Binder design against a DUF3168 domain-containing protein from Lysobacter

The starting design is an 80-residue minibinder that lays its fifth strand along a strand of the target, a DUF3168 domain-containing protein from Lysobacter, while its helix rests against a neighbouring loop. Every structure and outcome described here is computed, and none is measured.

Target sequence: MPYQIFQWTGDPLQIPERYWASAQAVPPNGGPLIDTVRFTPFTSCIGILASSGEGEDTQIVGIHLSLMDTNDNWFDNGAVAQVMAVLQNYPDNRWIVGQTTIWEDTPTVSAAYQNLVNQIGEADYLSGDDGIYSGALNQVDELEGRYIAA

Starting binder sequence: QLFSVSISGDALRLEREGPDLFAEITLSPTKDGSSYRVRVQARKKLADGKWEYMQYSHISKDAAEALDKGFRALDSWLSQ

This is the structural model for those sequences.
């Protein structure tokens, strides 16, 4: 089986490697809400963030990408196609988060990564170190990137 | 709290610094000159001593609107 990306049905604040999850602003009783997707901790991983809709109907997605799967399959052009299939439903506010230079510099994935960057198009970038990366809807209903250092 | 203000090339830069906080808001024209881009980059020290970083950007034809969105994003994040 080649590198596969699956929909996460668990906690969108703990999106594991090679999963994607969505979230949306949900106005709980009396409390402000910032919808958030958050990945399990990164070292070499990257995350893709995007949104769909407007205002209170805005939804966001997070896609957690590892360099390689558990069967020694590297991220490849088939994985790029899977990412873009998810983003078909989330056309707005695209982000790439994580240590993207690792992906640029890893020969087994760098070509597929460049293909991903080209297909995503205009994007915001948040590149820190190891740690917890996330995306959240802010007070103006727009996606912002966040990162907590390890 | 007060921001220090500077100009770097075509960009207006607003900066606020404290022991547990750094924030930078930049406003610059887009490459084609049709609009303005605001960028927010900030970090704050959490109760456990770790640093949280935040980044946001927005493009608007109205420079004042772009700045307003930048300040609102920063204020919202700081209040969490």
């Amino acid at each position: 089986m080649p590198y596969q990306i699956f929909q996460w049905t668990g906690d969108p604040l703990q999106i594991p490697e090679r999963y994607w999850a969505s979230a949306q602003a949900v106005p709980p009783n009396g409390g402000p809400l910032i919808d958030t997707v958050r990945f399990t901790p990164f070292t070499s991983c990257i995350g893709i963030l995007a949104s769909s809709g407007e205002g209170e109907d805005t939804q966001i997605v997070g896609i957690h990408l590892s360099l390689m799967d558990t069967n020694d399959n590297w991220f490849d052009n088939g994985a790029v196609a899977q990412v873009m299939a998810v983003l078909q439903n989330y056309p707005d506010n695209r982000w790439i988060v994580g240590q993207t230079t690792i992906w640029e510099d890893t020969p087994t994935v760098s070509a597929a990564y460049q293909n991903l960057v080209n297909q995503i198009g205009e994007a915001d970038y948040l590149s820190g170190d190891d740690g917890i990366y996330s995306g959240a809807l802010n007070q103006v209903d727009e996606l912002e990137g966040r990162y907590i250092a390890a | 709290q007060l921001f220090s203000v500077s100009i770097s090339g075509d960009a207006l830069r607003l900066e606020r610094e404290g022991p547990d906080l750094f924030a930078e808001i930049t406003l610059s024209p887009t490459k084609d000159g049709s609009s303005y881009r605001v960028r927010v980059q900030a970090r704050k020290k959490l109760a456990d001593g770790k640093w949280e970083y935040m980044q946001y950007s927005h493009i608007s034809k109205d420079a004042a609107e772009a700045l307003d969105k930048g300040f609102r994003a920063l204020d919202s994040w700081l209040s969490q």

The binder's Trp51, Tyr53 and Gln55 form backbone hydrogen bonds with the target's Ala149, Tyr147 and Gly145, respectively. The binder's Tyr56, His58 and Lys69 gather around the target's Glu142, and its helix meets the target's Gln139, Val140 and Arg146. Each candidate makes one change to the running best, initially this design, and is compared with it.

1. Q: The binder's Ala73, in the helix, only grazes the target's Asn138 and Glu144. What does A73G do? A: It is predicted to improve binding and joins the running best. Gly73 lies lightly against the target's Val140, on which the binder's Tyr56 and Lys69 now pack, although hydrogen bonds to the target's Glu142 and Asp124 are lost. Removing the methyl group may let the helix settle closer to the loop.

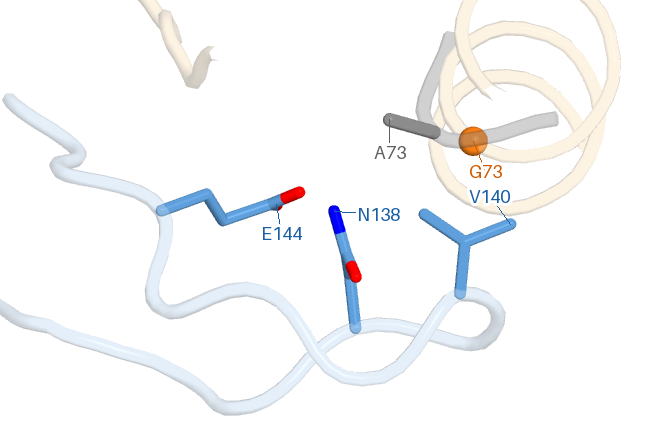
A73G with the target's Asn138, Val140 and Glu144; in close-ups the old side chain is gray, the new one orange and the target's residues blue. Throughout, dashed lines are the polar contacts of just the one model drawn; the text counts only contacts that most of the models share.

2. Q: The binder's Met54, on the pairing strand, brushes the target's Glu144, Gly145 and Arg146. How does M54L fare? A: Computed binding goes down. Leu54 packs against Glu144, but the binder's Tyr56 leaves the target's Val140. Branched leucine may fit here less easily than flexible methionine.

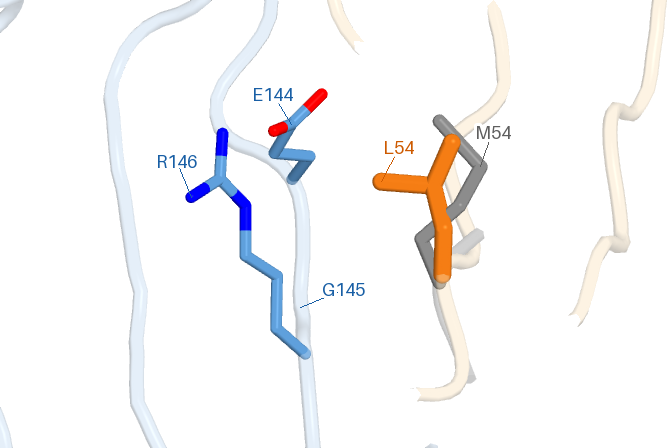
M54L with the target's Glu144, Gly145 and Arg146.

3. Q: The binder's Lys69, in the helix, rests on the target's Val140. What follows from K69Q? A: The calculation disfavors it. Gln69 still reaches Val140, while the salt bridge from the binder's Arg37 to the target's Glu122 disappears. A positive charge probably suits this spot, given the target's nearby Glu142.

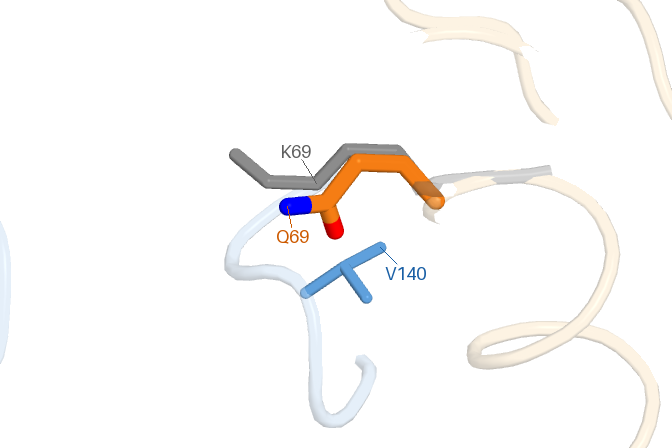
K69Q with the target's Val140.

4. Q: The binder's Tyr53 lies against the target's Tyr147 and shares a backbone hydrogen bond with it. What happens with Y53H? A: Computed binding is about the same, so tyrosine stays. His53 keeps both interactions, suggesting that a smaller aromatic ring suffices.

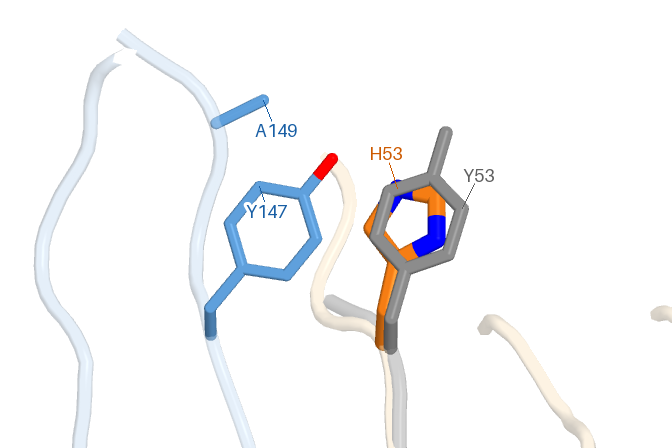
Y53H with the target's Tyr147 and Ala149.

5. Q: The binder's Arg72, in the helix, leans on the target's Val140. How does R72E turn out? A: It is predicted to impair binding severely. No reliable bound arrangement emerges, so its contacts are unknown. Glutamate is shorter and reverses the charge, which plausibly matters against this acidic target.

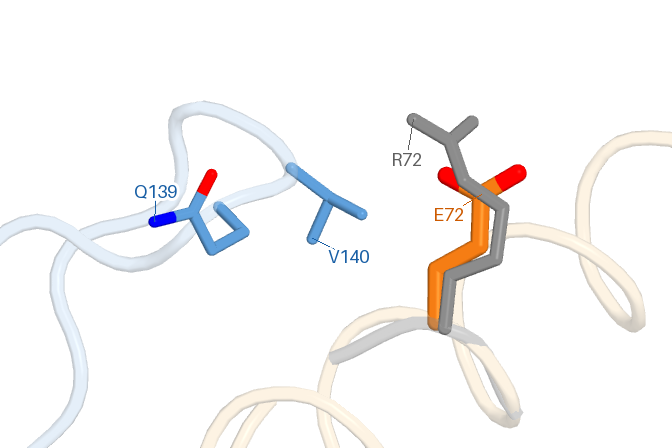
R72E laid onto the earlier design's pose, with the target's Gln139 and Val140.

6. Q: The binder's Gln55 contacts the target's Trp95 and Leu126, and hydrogen-bonds to the backbone of its Tyr125 and Gly145. What does Q55T do? A: Predicted binding hardly moves, and glutamine stays. Thr55 keeps the packing and the Gly145 bond but loses the Tyr125 bond, which therefore seems dispensable. Contacts gained and lost elsewhere may offset each other.

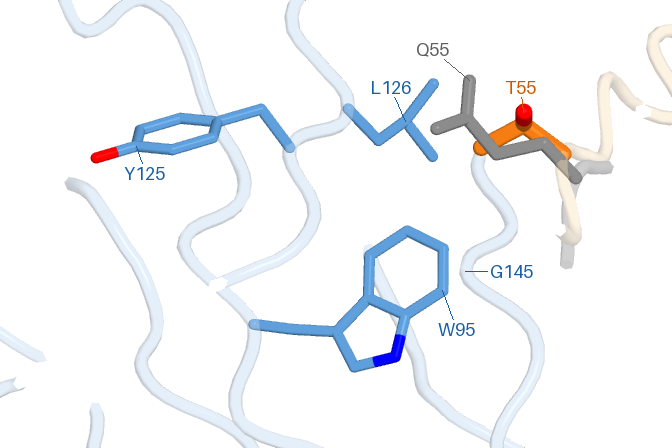
Q55T with the target's Trp95, Tyr125, Leu126 and Gly145.

7. Q: The binder's Tyr56, on the pairing strand, spans the target's Val140, Glu142 and Glu144. How does Y56I fare? A: Computed binding goes down sharply. Ile56 touches both glutamates but misses Val140, and new contacts by the binder's Ser57 and Lys69 do not compensate. Tyrosine's broad ring and polar tip probably suit this partly charged surface better than a short hydrocarbon.

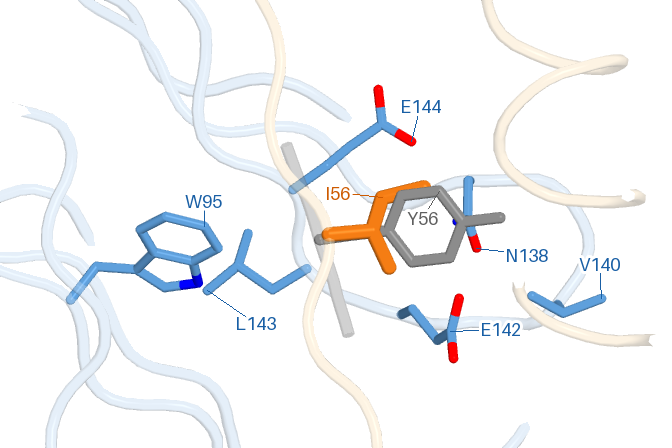
Y56I with the target's Trp95, Asn138, Val140, Glu142, Leu143 and Glu144.

8. Q: The binder's Gln55 touches the target's Trp95, Tyr125, Leu126 and Gly145. What follows from Q55L? A: The calculation shows no clear preference, so glutamine remains. Leu55 retains only the Trp95 packing and the backbone bond to Gly145. All three residues tried here share those features, which may be what this position needs.

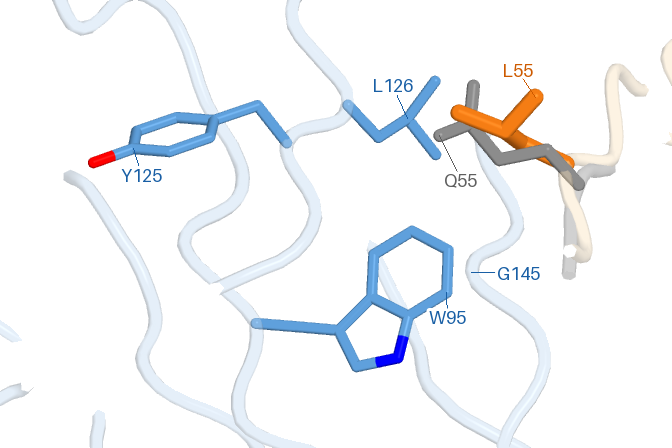
Q55L with the target's Trp95, Tyr125, Leu126 and Gly145.

9. Q: The binder's His58, on the pairing strand, presses against the target's Glu142 and hydrogen-bonds to it. What happens with H58D? A: It is strongly disfavored by the calculation, which finds no convincing placement for the binder. Aspartate would replace a hydrogen-bond donor with a negative charge beside Glu142, so repulsion is a likely cause.

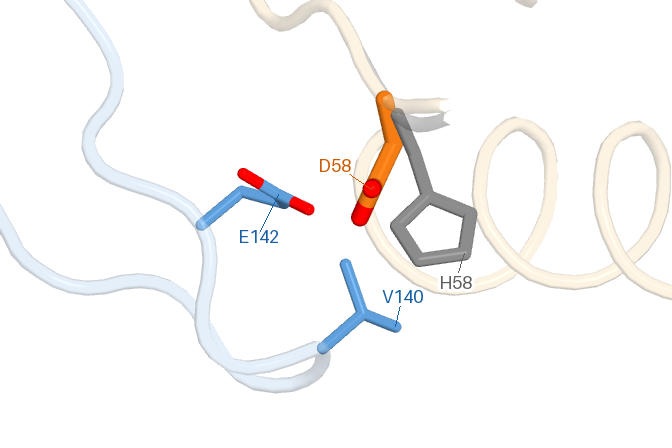
H58D laid onto the earlier design's pose, with the target's Val140 and Glu142.

10. Q: The binder's Glu52, on the pairing strand, packs against the target's Ile148. How does E52G turn out? A: Computed binding falls steeply, and the complex cannot be modelled with confidence. Glycine removes the side chain that meets Ile148 and may also loosen the strand.

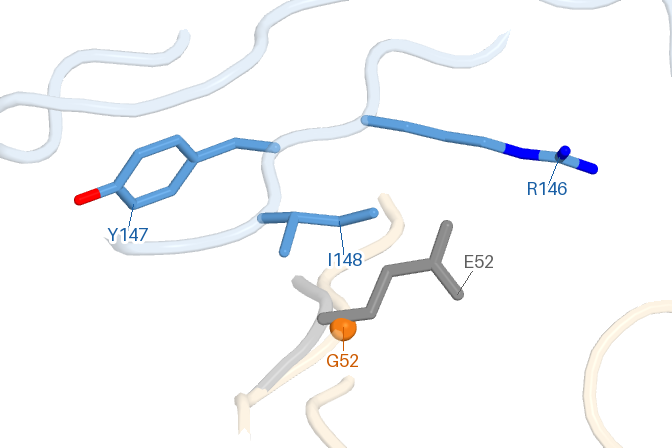
E52G laid onto the earlier design's pose, with the target's Arg146, Tyr147 and Ile148.

11. Q: The binder's Ser57, on the pairing strand, makes only slight contact with the target's Asp124 and Glu142. What does S57P do? A: Computed binding stays roughly level, and serine is kept. Pro57 packs on the target's Trp95 and Asp124, and polar contacts form elsewhere, yet these bring no clear gain. Proline often disrupts strands, but may be tolerated because this position lies beyond the backbone pairing with the target.

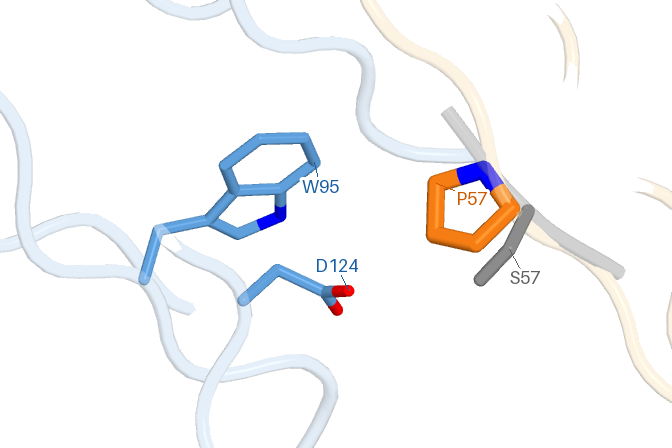
S57P with the target's Trp95 and Asp124.

12. Q: The binder's Ser76, in the helix, sits against the target's Gln139. How does S76G fare? A: Computed binding goes up, and the running best now carries A73G+S76G. Gly76 hydrogen-bonds to Gln139 through its backbone. The binder's Tyr56 leaves the target's Val140 but regains its hydrogen bond to Glu142, with which the binder's Lys69 forms a salt bridge. Losing the side chain probably lets the helix backbone approach the loop.

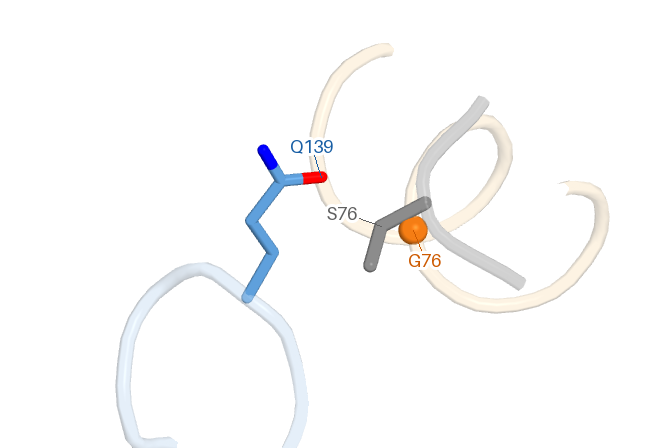
S76G with the target's Gln139.

13. Q: The binder's Gly73 now just skims the target's Asn138 and Glu144. What follows from G73Y? A: The change is predicted to impair binding greatly, leaving no dependable model of the complex. There is probably no room for a ring here, consistent with glycine outperforming even alanine.

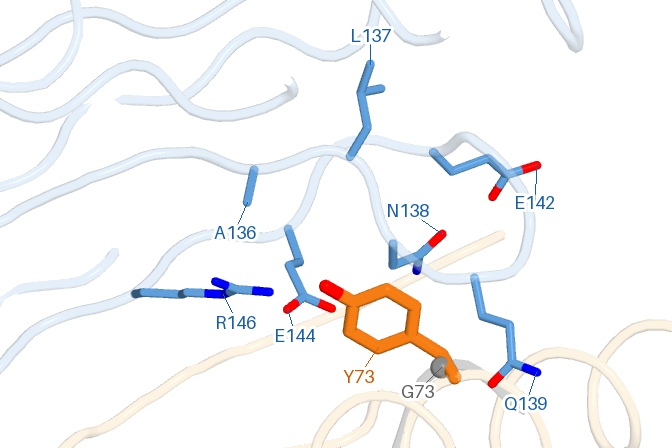
G73Y laid onto the earlier design's pose, with the target's Ala136, Leu137, Asn138, Gln139, Glu142, Glu144 and Arg146.

14. Q: The binder's Glu52 lies against the target's Ile148. What happens with E52K? A: The calculation heavily disfavors it and cannot place the binder with confidence. Since long lysine fares badly as glycine does, bulk alone seems insufficient. Glutamate's charge may complement the target's nearby Arg146, although no salt bridge between them is seen.

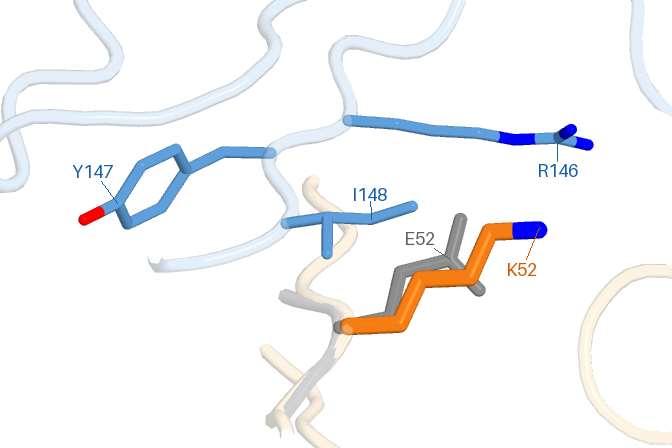
E52K laid onto the earlier design's pose, with the target's Arg146, Tyr147 and Ile148.

15. Q: The binder's Gly76 makes a backbone hydrogen bond to the target's Gln139. How does G76Q turn out? A: It is predicted to impair binding. Gln76 packs on the target's Asn138 and Gln139 and hydrogen-bonds to the latter's backbone. However, the binder's Tyr56 and Lys69 lose their polar bonds to the target's Glu142, and its Trp77 leaves the target's Arg146. Like serine, glutamine may hold the helix away from its preferred seat.

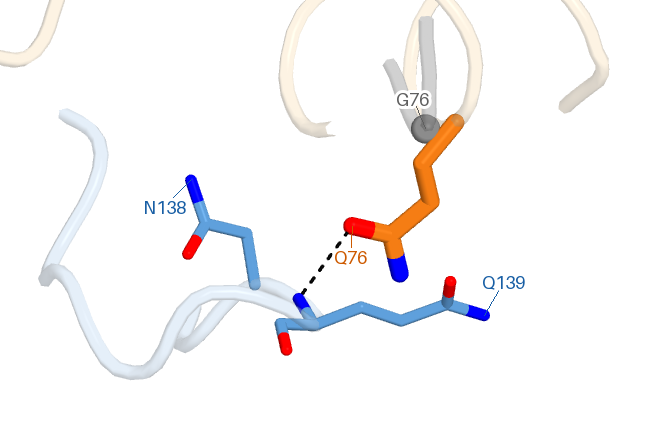
G76Q with the target's Asn138 and Gln139.

16. Q: The binder's Leu2, in a loop at the start of the chain, has no lasting contact with the target. What does L2D do? A: Predicted binding is essentially unchanged, and leucine stays. Asp2 also makes no steady contact, which probably explains why the added charge matters little.

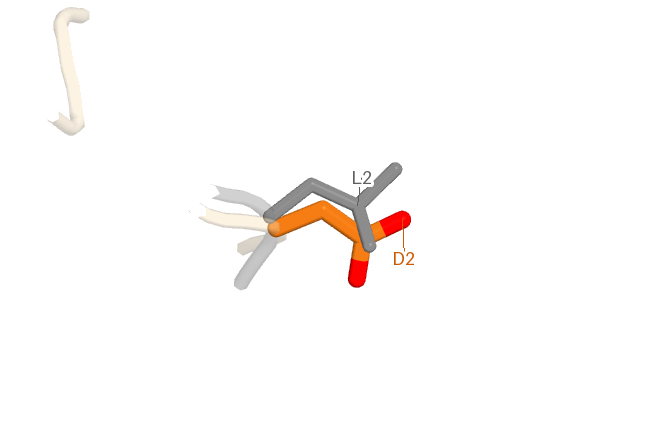
Close-up of L2D, with no target residue near enough to be drawn.

17. Q: The binder's Tyr53 still packs and pairs with the target's Tyr147. How does Y53H fare alongside A73G+S76G? A: The calculation again rates it about equal, so tyrosine remains. His53 preserves both interactions, and the binder's Ser57 gains a hydrogen bond to the target's Asp124 without clear benefit. Either ring appears to serve.

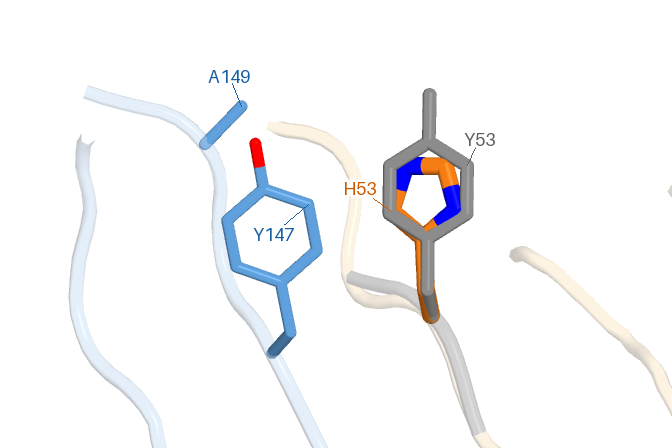
Y53H with the target's Tyr147 and Ala149.

The best design overall is A73G+S76G, which has a confidently modelled interface and is predicted to bind better than the starting design.

Final binder sequence: QLFSVSISGDALRLEREGPDLFAEITLSPTKDGSSYRVRVQARKKLADGKWEYMQYSHISKDAAEALDKGFRGLDGWLSQ

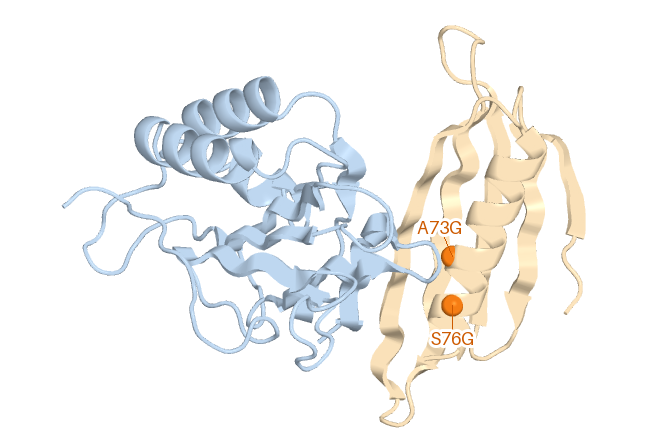
The whole final complex, with the target pale blue, the binder pale orange and the positions that differ from the start as orange spheres.

The predictions favor a binder that pairs a strand with the target's Gly145 to Ala149 and brings a helix close to the target's loop at Gln139 and Val140. On that helix they favor glycine at 73 and 76, with positively charged Lys69 and Arg72. On the binder's strand they favor Glu52 beside the target's Ile148, flexible Met54 by its Glu144, and aromatic Tyr56 and His58 donating hydrogen bonds to its Glu142.

Other binder positions are more forgiving: 53 accepts tyrosine or histidine, 55 accepts glutamine, threonine or leucine, and 57 accepts serine or proline. The calculations argue against bulk at 73 or 76, acids at 58 or 72, loss of the charge at 69, leucine at 54, isoleucine at 56, and glycine or lysine at 52. Extra contacts alone do not reliably raise predicted binding.